Q: The target is a DUF6924 domain-containing protein from Extremaceae, possibly a single domain of it.

Target sequence: MNELWNHSRKISTMSQSVPLFVTAPSADHQVINRFLLHFRDWSDLPTSDHAHVVAARNTYNLEESELKPTVSPVPSDTPNGWSGASLTDVEAFVRDAQAEDPQSSIFFLLDDQGVRDKTVIAAERRSYDETEELTDEYNKVRVPSDEAYTVWVNLDIGNVGWEDYCDEETGGDEDGWWVYGEDGGADIMTDEDREKRDEAIKKLEESGDA

Starting minibinder: MSEEERRKMAKNYRVYMEKMLELIAIMEKALPDSKNKPKLQKFLDSARELYARTKKYYDENYVQ

The two are predicted to dock like this:
Amino acid sequence: MNELWNHSRKISTMSQSVPLFVTAPSADHQVINRFLLHFRDWSDLPTSDHAHVVAARNTYNLEESELKPTVSPVPSDTPNGWSGASLTDVEAFVRDAQAEDPQSSIFFLLDDQGVRDKTVIAAERRSYDETEELTDEYNKVRVPSDEAYTVWVNLDIGNVGWEDYCDEETGGDEDGWWVYGEDGGADIMTDEDREKRDEAIKKLEESGDA
Amino acid sequence: MSEEERRKMAKNYRVYMEKMLELIAIMEKALPDSKNKPKLQKFLDSARELYARTKKYYDENYVQ
Repeated sequence: MNELWNHSRKISTMSQSVPLFVTAPSADHQVINRFLLHFRDWSDLPTSDHAHVVAARNTYNLEESELKPTVSPVPSDTPNGWSGASLTDVEAFVRDAQAEDPQSSIFFLLDDQGVRDKTVIAAERRSYDETEELTDEYNKVRVPSDEAYTVWVNLDIGNVGWEDYCDEETGGDEDGWWVYGEDGGADIMTDEDREKRDEAIKKLEESGDA
Repeated sequence: MSEEERRKMAKNYRVYMEKMLELIAIMEKALPDSKNKPKLQKFLDSARELYARTKKYYDENYVQ
């Protein structure tokens, strides 16, 4: 029991925000802003953003303790160097960044499919159960965009694992893909929170920012 | 462990526990409106247990 709670990786890797890679060639600032409003803690006072849009493809260091959330709304000229990149490209970039600073490797990836069907890919680097040493492989799953925040906060704090969101019997396939559970995730929003989010989205649609 | 490392780790535990309590509070508030009450209840119970184990470890190892 005490040994499980002395796990220094979780304690030292807690983060303010999670990296978001927007790979969809069709994505513009409207798409990004819609996702950011879904990835927001609407229960907070004031409400708070928790995604960091990674713009650069160079040697950017993803230091978790200092990864600041992107403040919504972003402007129409927001740079994005990840347009058209593959999941494999992003996995390699995160792996390289983590080699310099072995922090949590959870990230989200918004591709063209996600723009069309309101989903996003959640990915986390796999570790060996016994040693918790990181492998080169990733767990990944497509989740509804409006459930992504709940998935992240529970994974980040170590409350639940992939088997709690995903079909445990399939596990990760040989490429690391999980299937999101049929009963879905449990979002952590009240009816009031959903109303605040929906009104904020509507306001940005009226201004041309979502 | 040096005294500085111990102090830093103790602070990190307190931040971690504070985040757990915040998540617990959010889930408690959301539960009545949840579209999947059984699953949210499961996550809430899990978080309460995680907090209890973490606090016990902290109290035993970092509190005089």

A: Every structure and binding outcome here is a computed prediction, not a measurement.

Q: What do the binder changes D33S and R53E do?

A: Predicted affinity stays about the same. Binder Asp33 lies against target Thr190 and Asp191 and hydrogen-bonds to the latter's backbone, which brings like charges together. Serine gives up both the bond and the repulsion, which may cancel out. Binder position 53 has little contact with either side chain. The starting design stays.

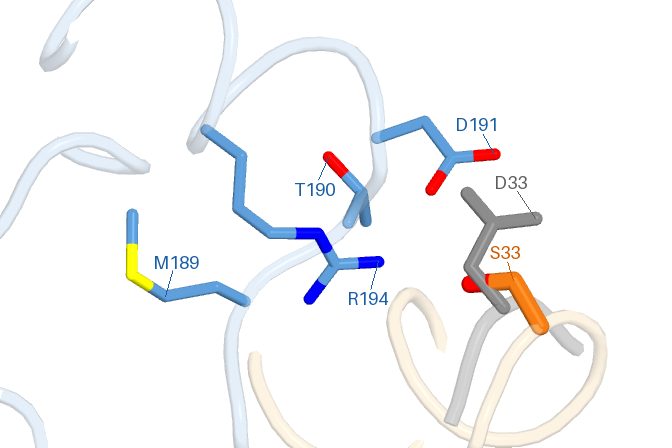
D33S near target Thr190 and Asp191, with the old side chain gray, the new one orange and target residues blue. Each close-up shows one of several predicted models, with close polar atoms joined by dashes; the text goes by what most predictions agree on, which may be fewer bonds.

Q: How about K19L with N36R?

A: The modelled interaction is essentially unchanged. Binder Leu19 keeps the lysine's contact with target Met14 but cannot bond to the Ser15 backbone. In the binder's loop, Arg36 retains a hydrogen bond to target Asp183, adds one to Gly185 and forms a salt bridge with Glu147, while binder Asp33 loses contacts. Gains may offset losses, and neither change is kept.

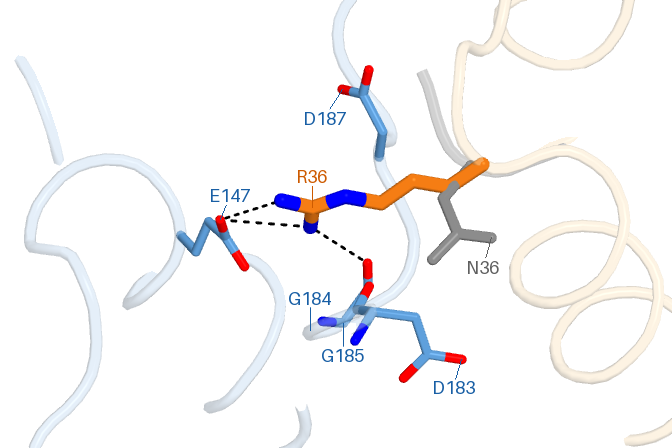
N36R with target Glu147, Asp183 and Gly185.

Q: And N36R paired with L50Y?

A: This candidate is less likely to bind, by the model. Binder Arg36 makes the same contacts as in the previous candidate, so suspicion falls on position 50 in the binder's second helix. Leucine there rests against target Asn159, whereas the bulkier tyrosine meets Gly158 instead, perhaps a poorer fit.

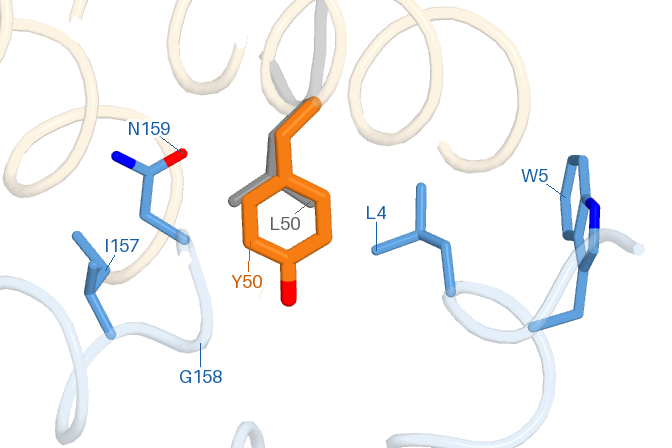
L50Y beside target Ile157, Gly158 and Asn159.

Q: What happens with N36E and L50P?

A: Predicted affinity is far lower. Binder Glu36 touches target Ala186 but loses the hydrogen bond to the Asp183 backbone. Binder Pro50 leaves target Asn159 and only grazes His7. Proline tends to disrupt helices, and glutamate may be unwelcome near an acidic loop, so either could be responsible.

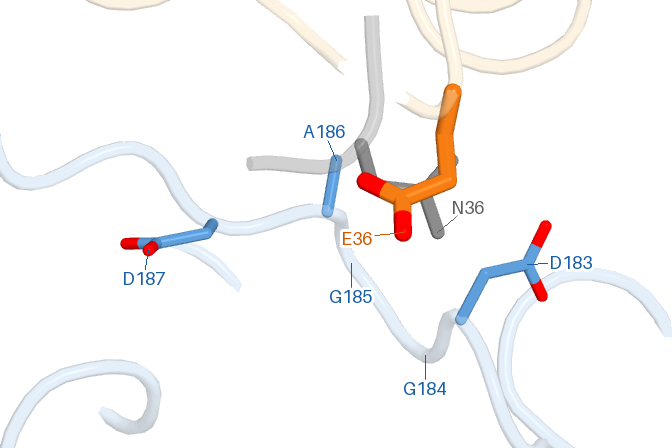
N36E beside the target loop from Asp183 to Asp187.

Q: What about N12M and Y13A?

A: The model finds binding about as likely as before. Both original residues, in the binder's first helix, lean on target Ile11. Methionine shifts to target Ser12 and alanine makes no lasting contact, suggesting that neither original side chain is essential. The starting design remains the best so far.

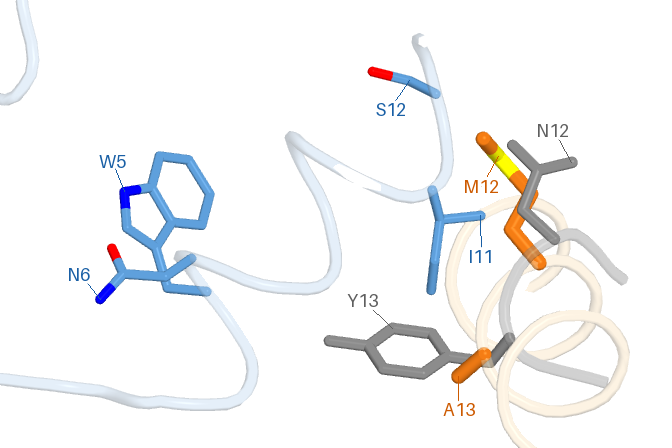
N12M and Y13A near target Trp5, Ile11 and Ser12.

Q: How does D33S fare alongside Y57E?

A: There is no appreciable shift in predicted affinity, so neither is kept. Binder Ser33 again sheds the bond and the repulsion at target Asp191, and binder Glu57 loses the tyrosine's contact with target Trp5. New contacts from the binder's first helix to target His7 and Leu45 may compensate.

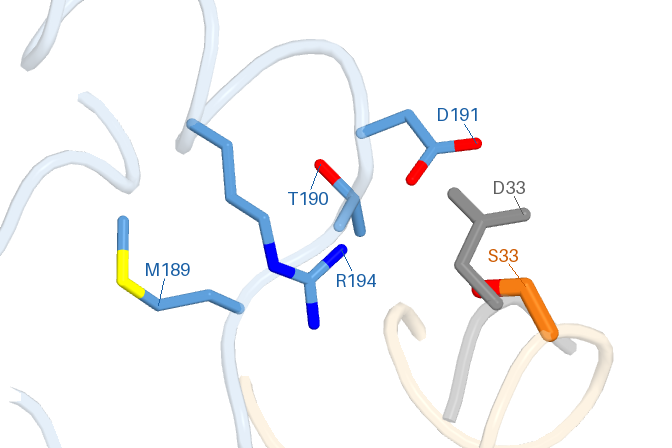
D33S with target Met189, Thr190 and Asp191.

Q: What comes of K39H and L50F?

A: The modelled interaction gets weaker. Binder Lys39 forms a salt bridge with target Asp183 and hydrogen-bonds to the backbones of Asp164 and Gly184. Histidine, shorter and mostly neutral, stays in contact but makes none of these bonds. That is a plausible cause, though binder Phe50, which spreads onto target His7 and Gly158, may contribute.

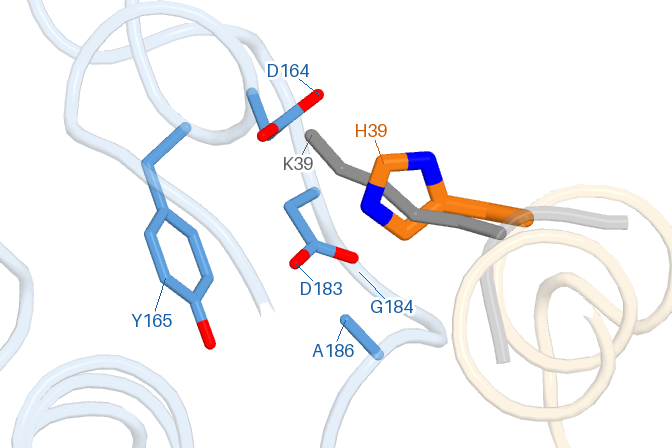
K39H among target Asp164, Asp183, Gly184 and Ala186.

Q: And E22S with F43W?

A: Predicted affinity is far higher, making this the best design so far. Binder Glu22 has no stable partner, whereas serine hydrogen-bonds to target Asp41 and removes a negative charge near it. Binder Trp43 keeps the phenylalanine's contacts with target Val160, Asp164 and Tyr165, and meets Gly185 in place of Ala186. Its larger ring may fill that site better. Elsewhere, binder Lys8 gains a salt bridge to target Glu64, and binder Asp33 disengages from target Asp191. Neither change is tested alone, so the credit cannot be divided. Both carry forward.

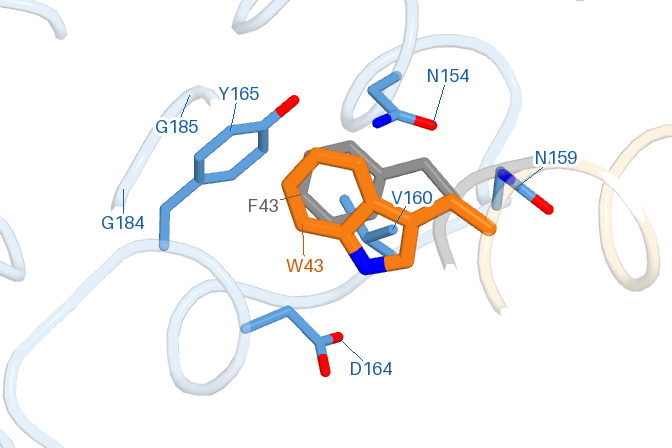
F43W among target Val160, Asp164, Tyr165 and Gly185.

Q: On that design, what do N12P and Y57Q do?

A: They leave the modelled interaction about level and are not kept. Binder Pro12 still touches target Ile11 but loses the asparagine's hydrogen bond to its backbone. Binder Gln57 gives up the tyrosine's contact, now with target Leu4. Both positions appear tolerant.

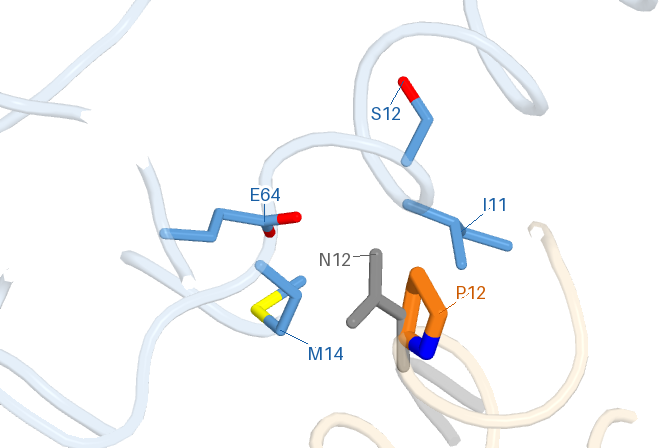
N12P near target Ile11, Ser12 and Met14.

Q: What about K8H and M27W?

A: By the model, binding becomes much less likely. Binder His8 loses the salt bridge to target Glu64. Binder Trp27 keeps the methionine's contact with target Ile188 and also reaches Asn154. The large ring may crowd the interface, but its effect cannot be separated from that of the lost charge.

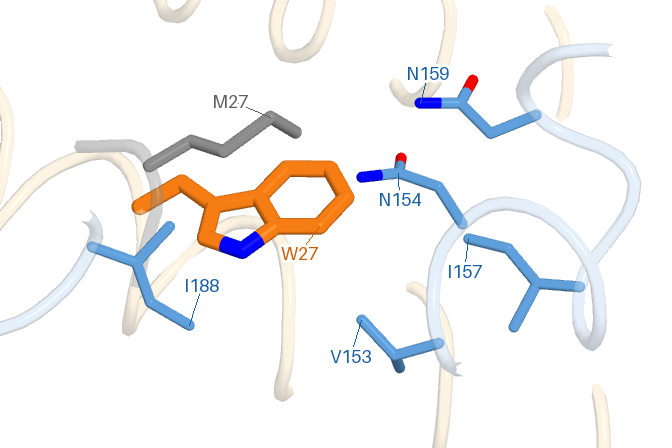
M27W with target Asn154 and Ile188.

Q: How do S22N and A47Y turn out?

A: The modelled interaction gets much weaker. Binder Asn22 loses the serine's hydrogen bond to target Asp41. Binder Ala47 sits close enough to bond through its backbone to target Asn159; tyrosine loses that bond while pressing against target Asn154, Ile157, Asn159 and Val160. Despite a new hydrogen bond to Asn154, it may wedge the surfaces apart.

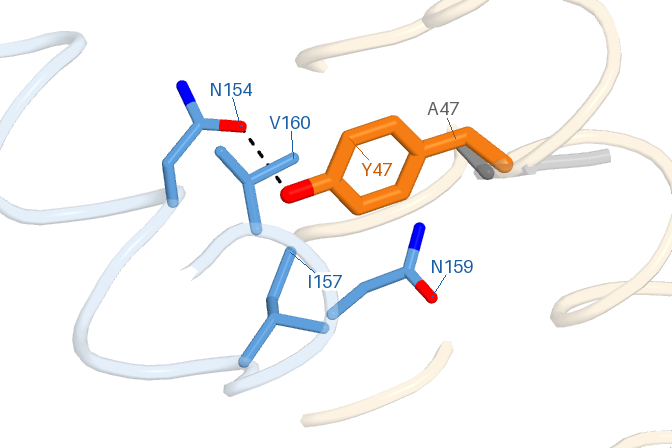
A47Y among target Asn154, Ile157, Asn159 and Val160.

Q: What is the effect of V15K and A30K?

A: Predicted affinity drops sharply. Binder Val15 covers target Met14, Ser15 and Gln16; lysine keeps only Met14, adding a salt bridge to Glu64. Binder Lys30 retains the alanine's contact with target Ile188 and adds Asp187 and a bond to the Met189 backbone. However, binder Tyr16, Glu18 and Met20 all lose contacts, so the long side chains may unseat the first helix.

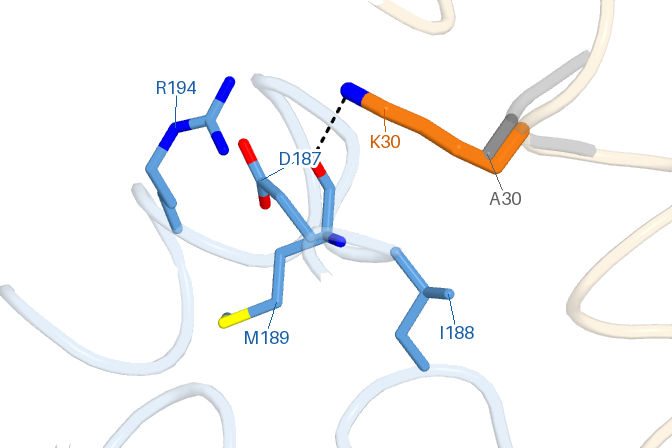
A30K beside target Asp187, Ile188 and Met189.

Q: And Y13N with K39R?

A: This candidate is about as likely to bind as the best design so far, by the model, and does not replace it. Binder Asn13 still touches target Ile11. Binder Arg39 bonds to the backbone of target Gly184 instead of Asp164 and Asp183. Unlike histidine, arginine preserves a long, positive side chain, which may be what this acidic patch needs.

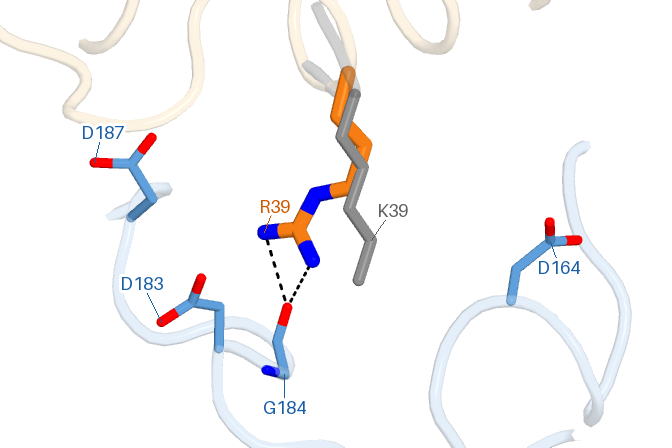
K39R with target Asp164, Asp183 and Gly184.

Q: What follows from V15E and Y16M?

A: A much weaker modelled interaction. Binder Glu15 loses the valine's close fit and only brushes target Gln16. Binder Met16 still reaches target Ile11, Met14 and Ile157, but loses Lys10 and lacks the tyrosine hydroxyl that bonds to the Ile157 backbone. Either loss could matter.

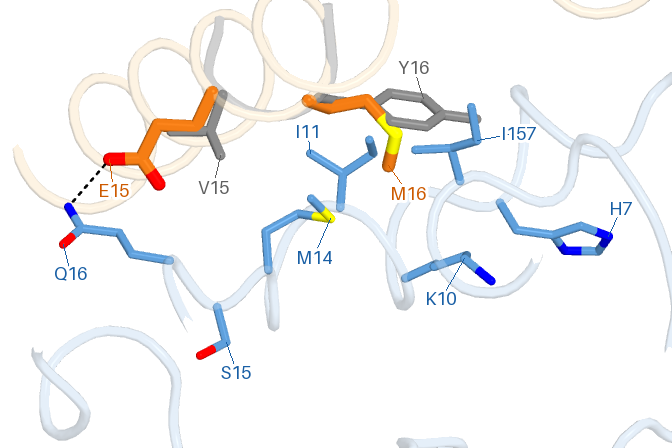
Y16M and V15E near target Ile11, Met14, Gln16 and Ile157.

Q: How about N36K and A47S?

A: Predicted affinity holds steady, and neither is adopted. Binder Lys36 makes fuller contact with target Asp183, which the asparagine now only skims. Binder Ser47 preserves the backbone hydrogen bond to target Asn159, consistent with that position needing something small.

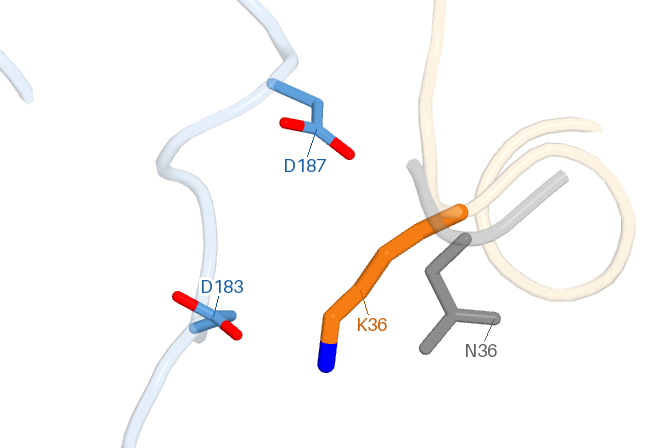
N36K near target Asp183 and Asp187.

Q: What do N12H and Y16T do?

A: They lower predicted affinity. Binder His12 keeps the asparagine's neighbors and moves its hydrogen bond from target Ile11 to Ser12. Binder Thr16 is too short to span target Ile11, Met14 and Ile157 as tyrosine does. Since binder position 12 tolerates other replacements, losing Tyr16 is the likelier cause.

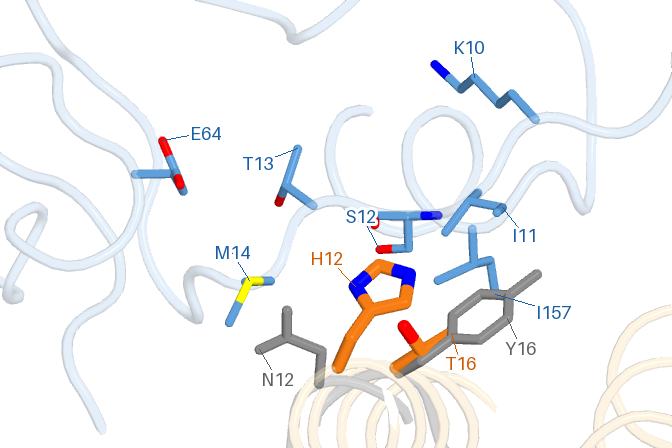
N12H and Y16T with target Ile11, Ser12, Met14 and Ile157.

Q: And N12G with A30G?

A: The modelled interaction gets stronger, and both changes enter the best design so far. Binder Gly12 loses the hydrogen bond to target Ile11 and most contact with Ile11 and Met14, while binder Gly30 scarcely reaches the alanine's partner, target Ile188. These local losses do not explain the gain. Smaller residues might let the binder settle differently: its Met9 now meets target Ser8, its Ile26 meets target Tyr149, and its Ser34 bonds to the backbone of target Ala186.

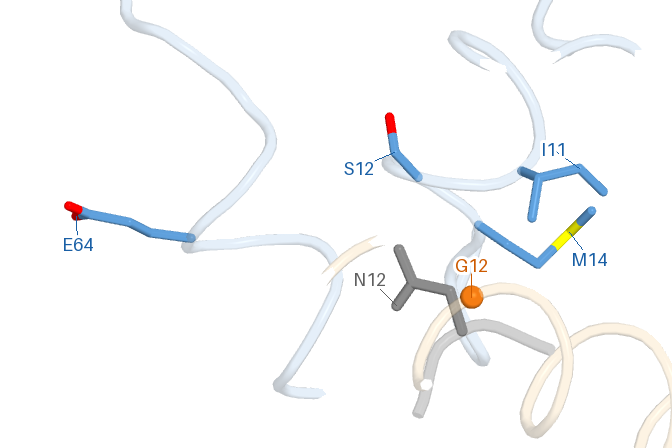
N12G beside target Ile11, Ser12 and Met14.

Q: What happens with K19A and L23D?

A: The model rates this candidate less likely to bind. Binder Lys19 lies along target Met14, Trp152 and Ile157, bonds to the Ser15 backbone and forms a salt bridge with Asp156; alanine loses nearly all of that. Binder Leu23 sits against target Thr150, Val153 and Asn154, whereas aspartate puts a charge beside the nonpolar Val153 and Ile157, probably at a cost. Neither change is kept.

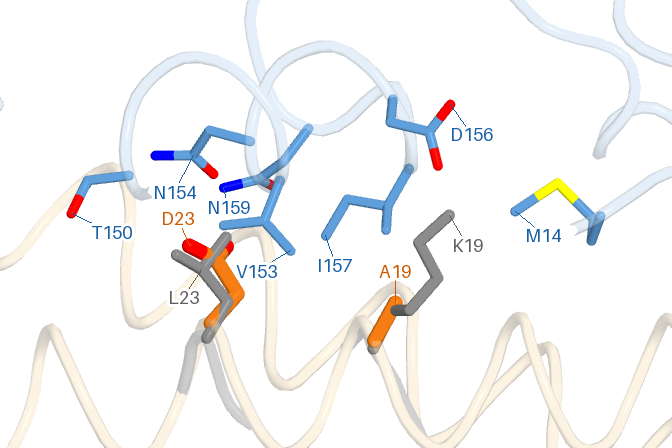
K19A and L23D with target Met14, Val153, Asp156 and Ile157.

Q: Which design is best overall?

A: The one carrying N12G, E22S, A30G and F43W. Its predicted affinity is far higher than the starting design's, and its interface is modelled with confidence.

Final sequence: MSEEERRKMAKGYRVYMEKMLSLIAIMEKGLPDSKNKPKLQKWLDSARELYARTKKYYDENYVQ

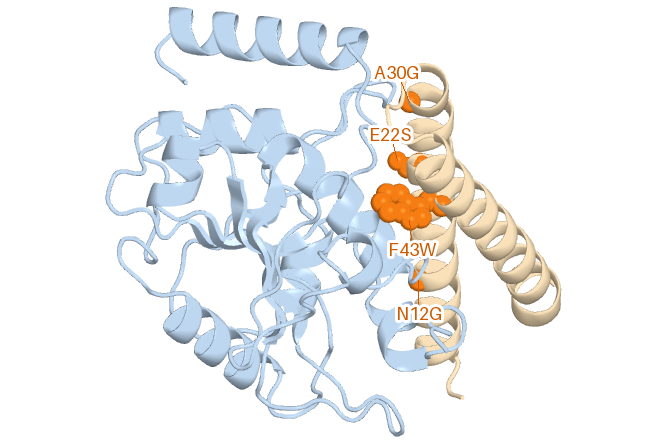
The final complex, with the target pale blue, the binder pale orange and side chains that differ from the start as orange spheres.

Q: What does this target want from a binder?

A: Because the changes come in pairs, preferences at single positions are inferences. On the binder's first helix, the predictions favor Tyr16, spanning target Ile11, Met14 and Ile157 and bonding to the Ile157 backbone, with compact Val15 beside it. They also favor a small hydrogen-bond donor at binder position 22 facing target Asp41, and nonpolar side chains at 23, 26 and 27 against target Val153 or Ile188. Binder Lys19 is well connected, though leucine is tolerated in an early candidate.

On the second helix, the predictions favor a long, positive side chain at binder position 39 for target Asp164 and Asp183, and tryptophan at 43 against target Val160 and Tyr165. Binder positions 30 and 47 appear to need small residues, while 12, 13 and 57 are more forgiving.

Candidates with bulky residues at 30 or 47, tryptophan at 27, an acidic residue at 15 or 23, or an aromatic ring or proline at 50 all have lower predicted affinity. Several of them make new contacts, so the predictions seem to favor a side chain that fits and leaves its neighbors seated over one that simply touches more of the target.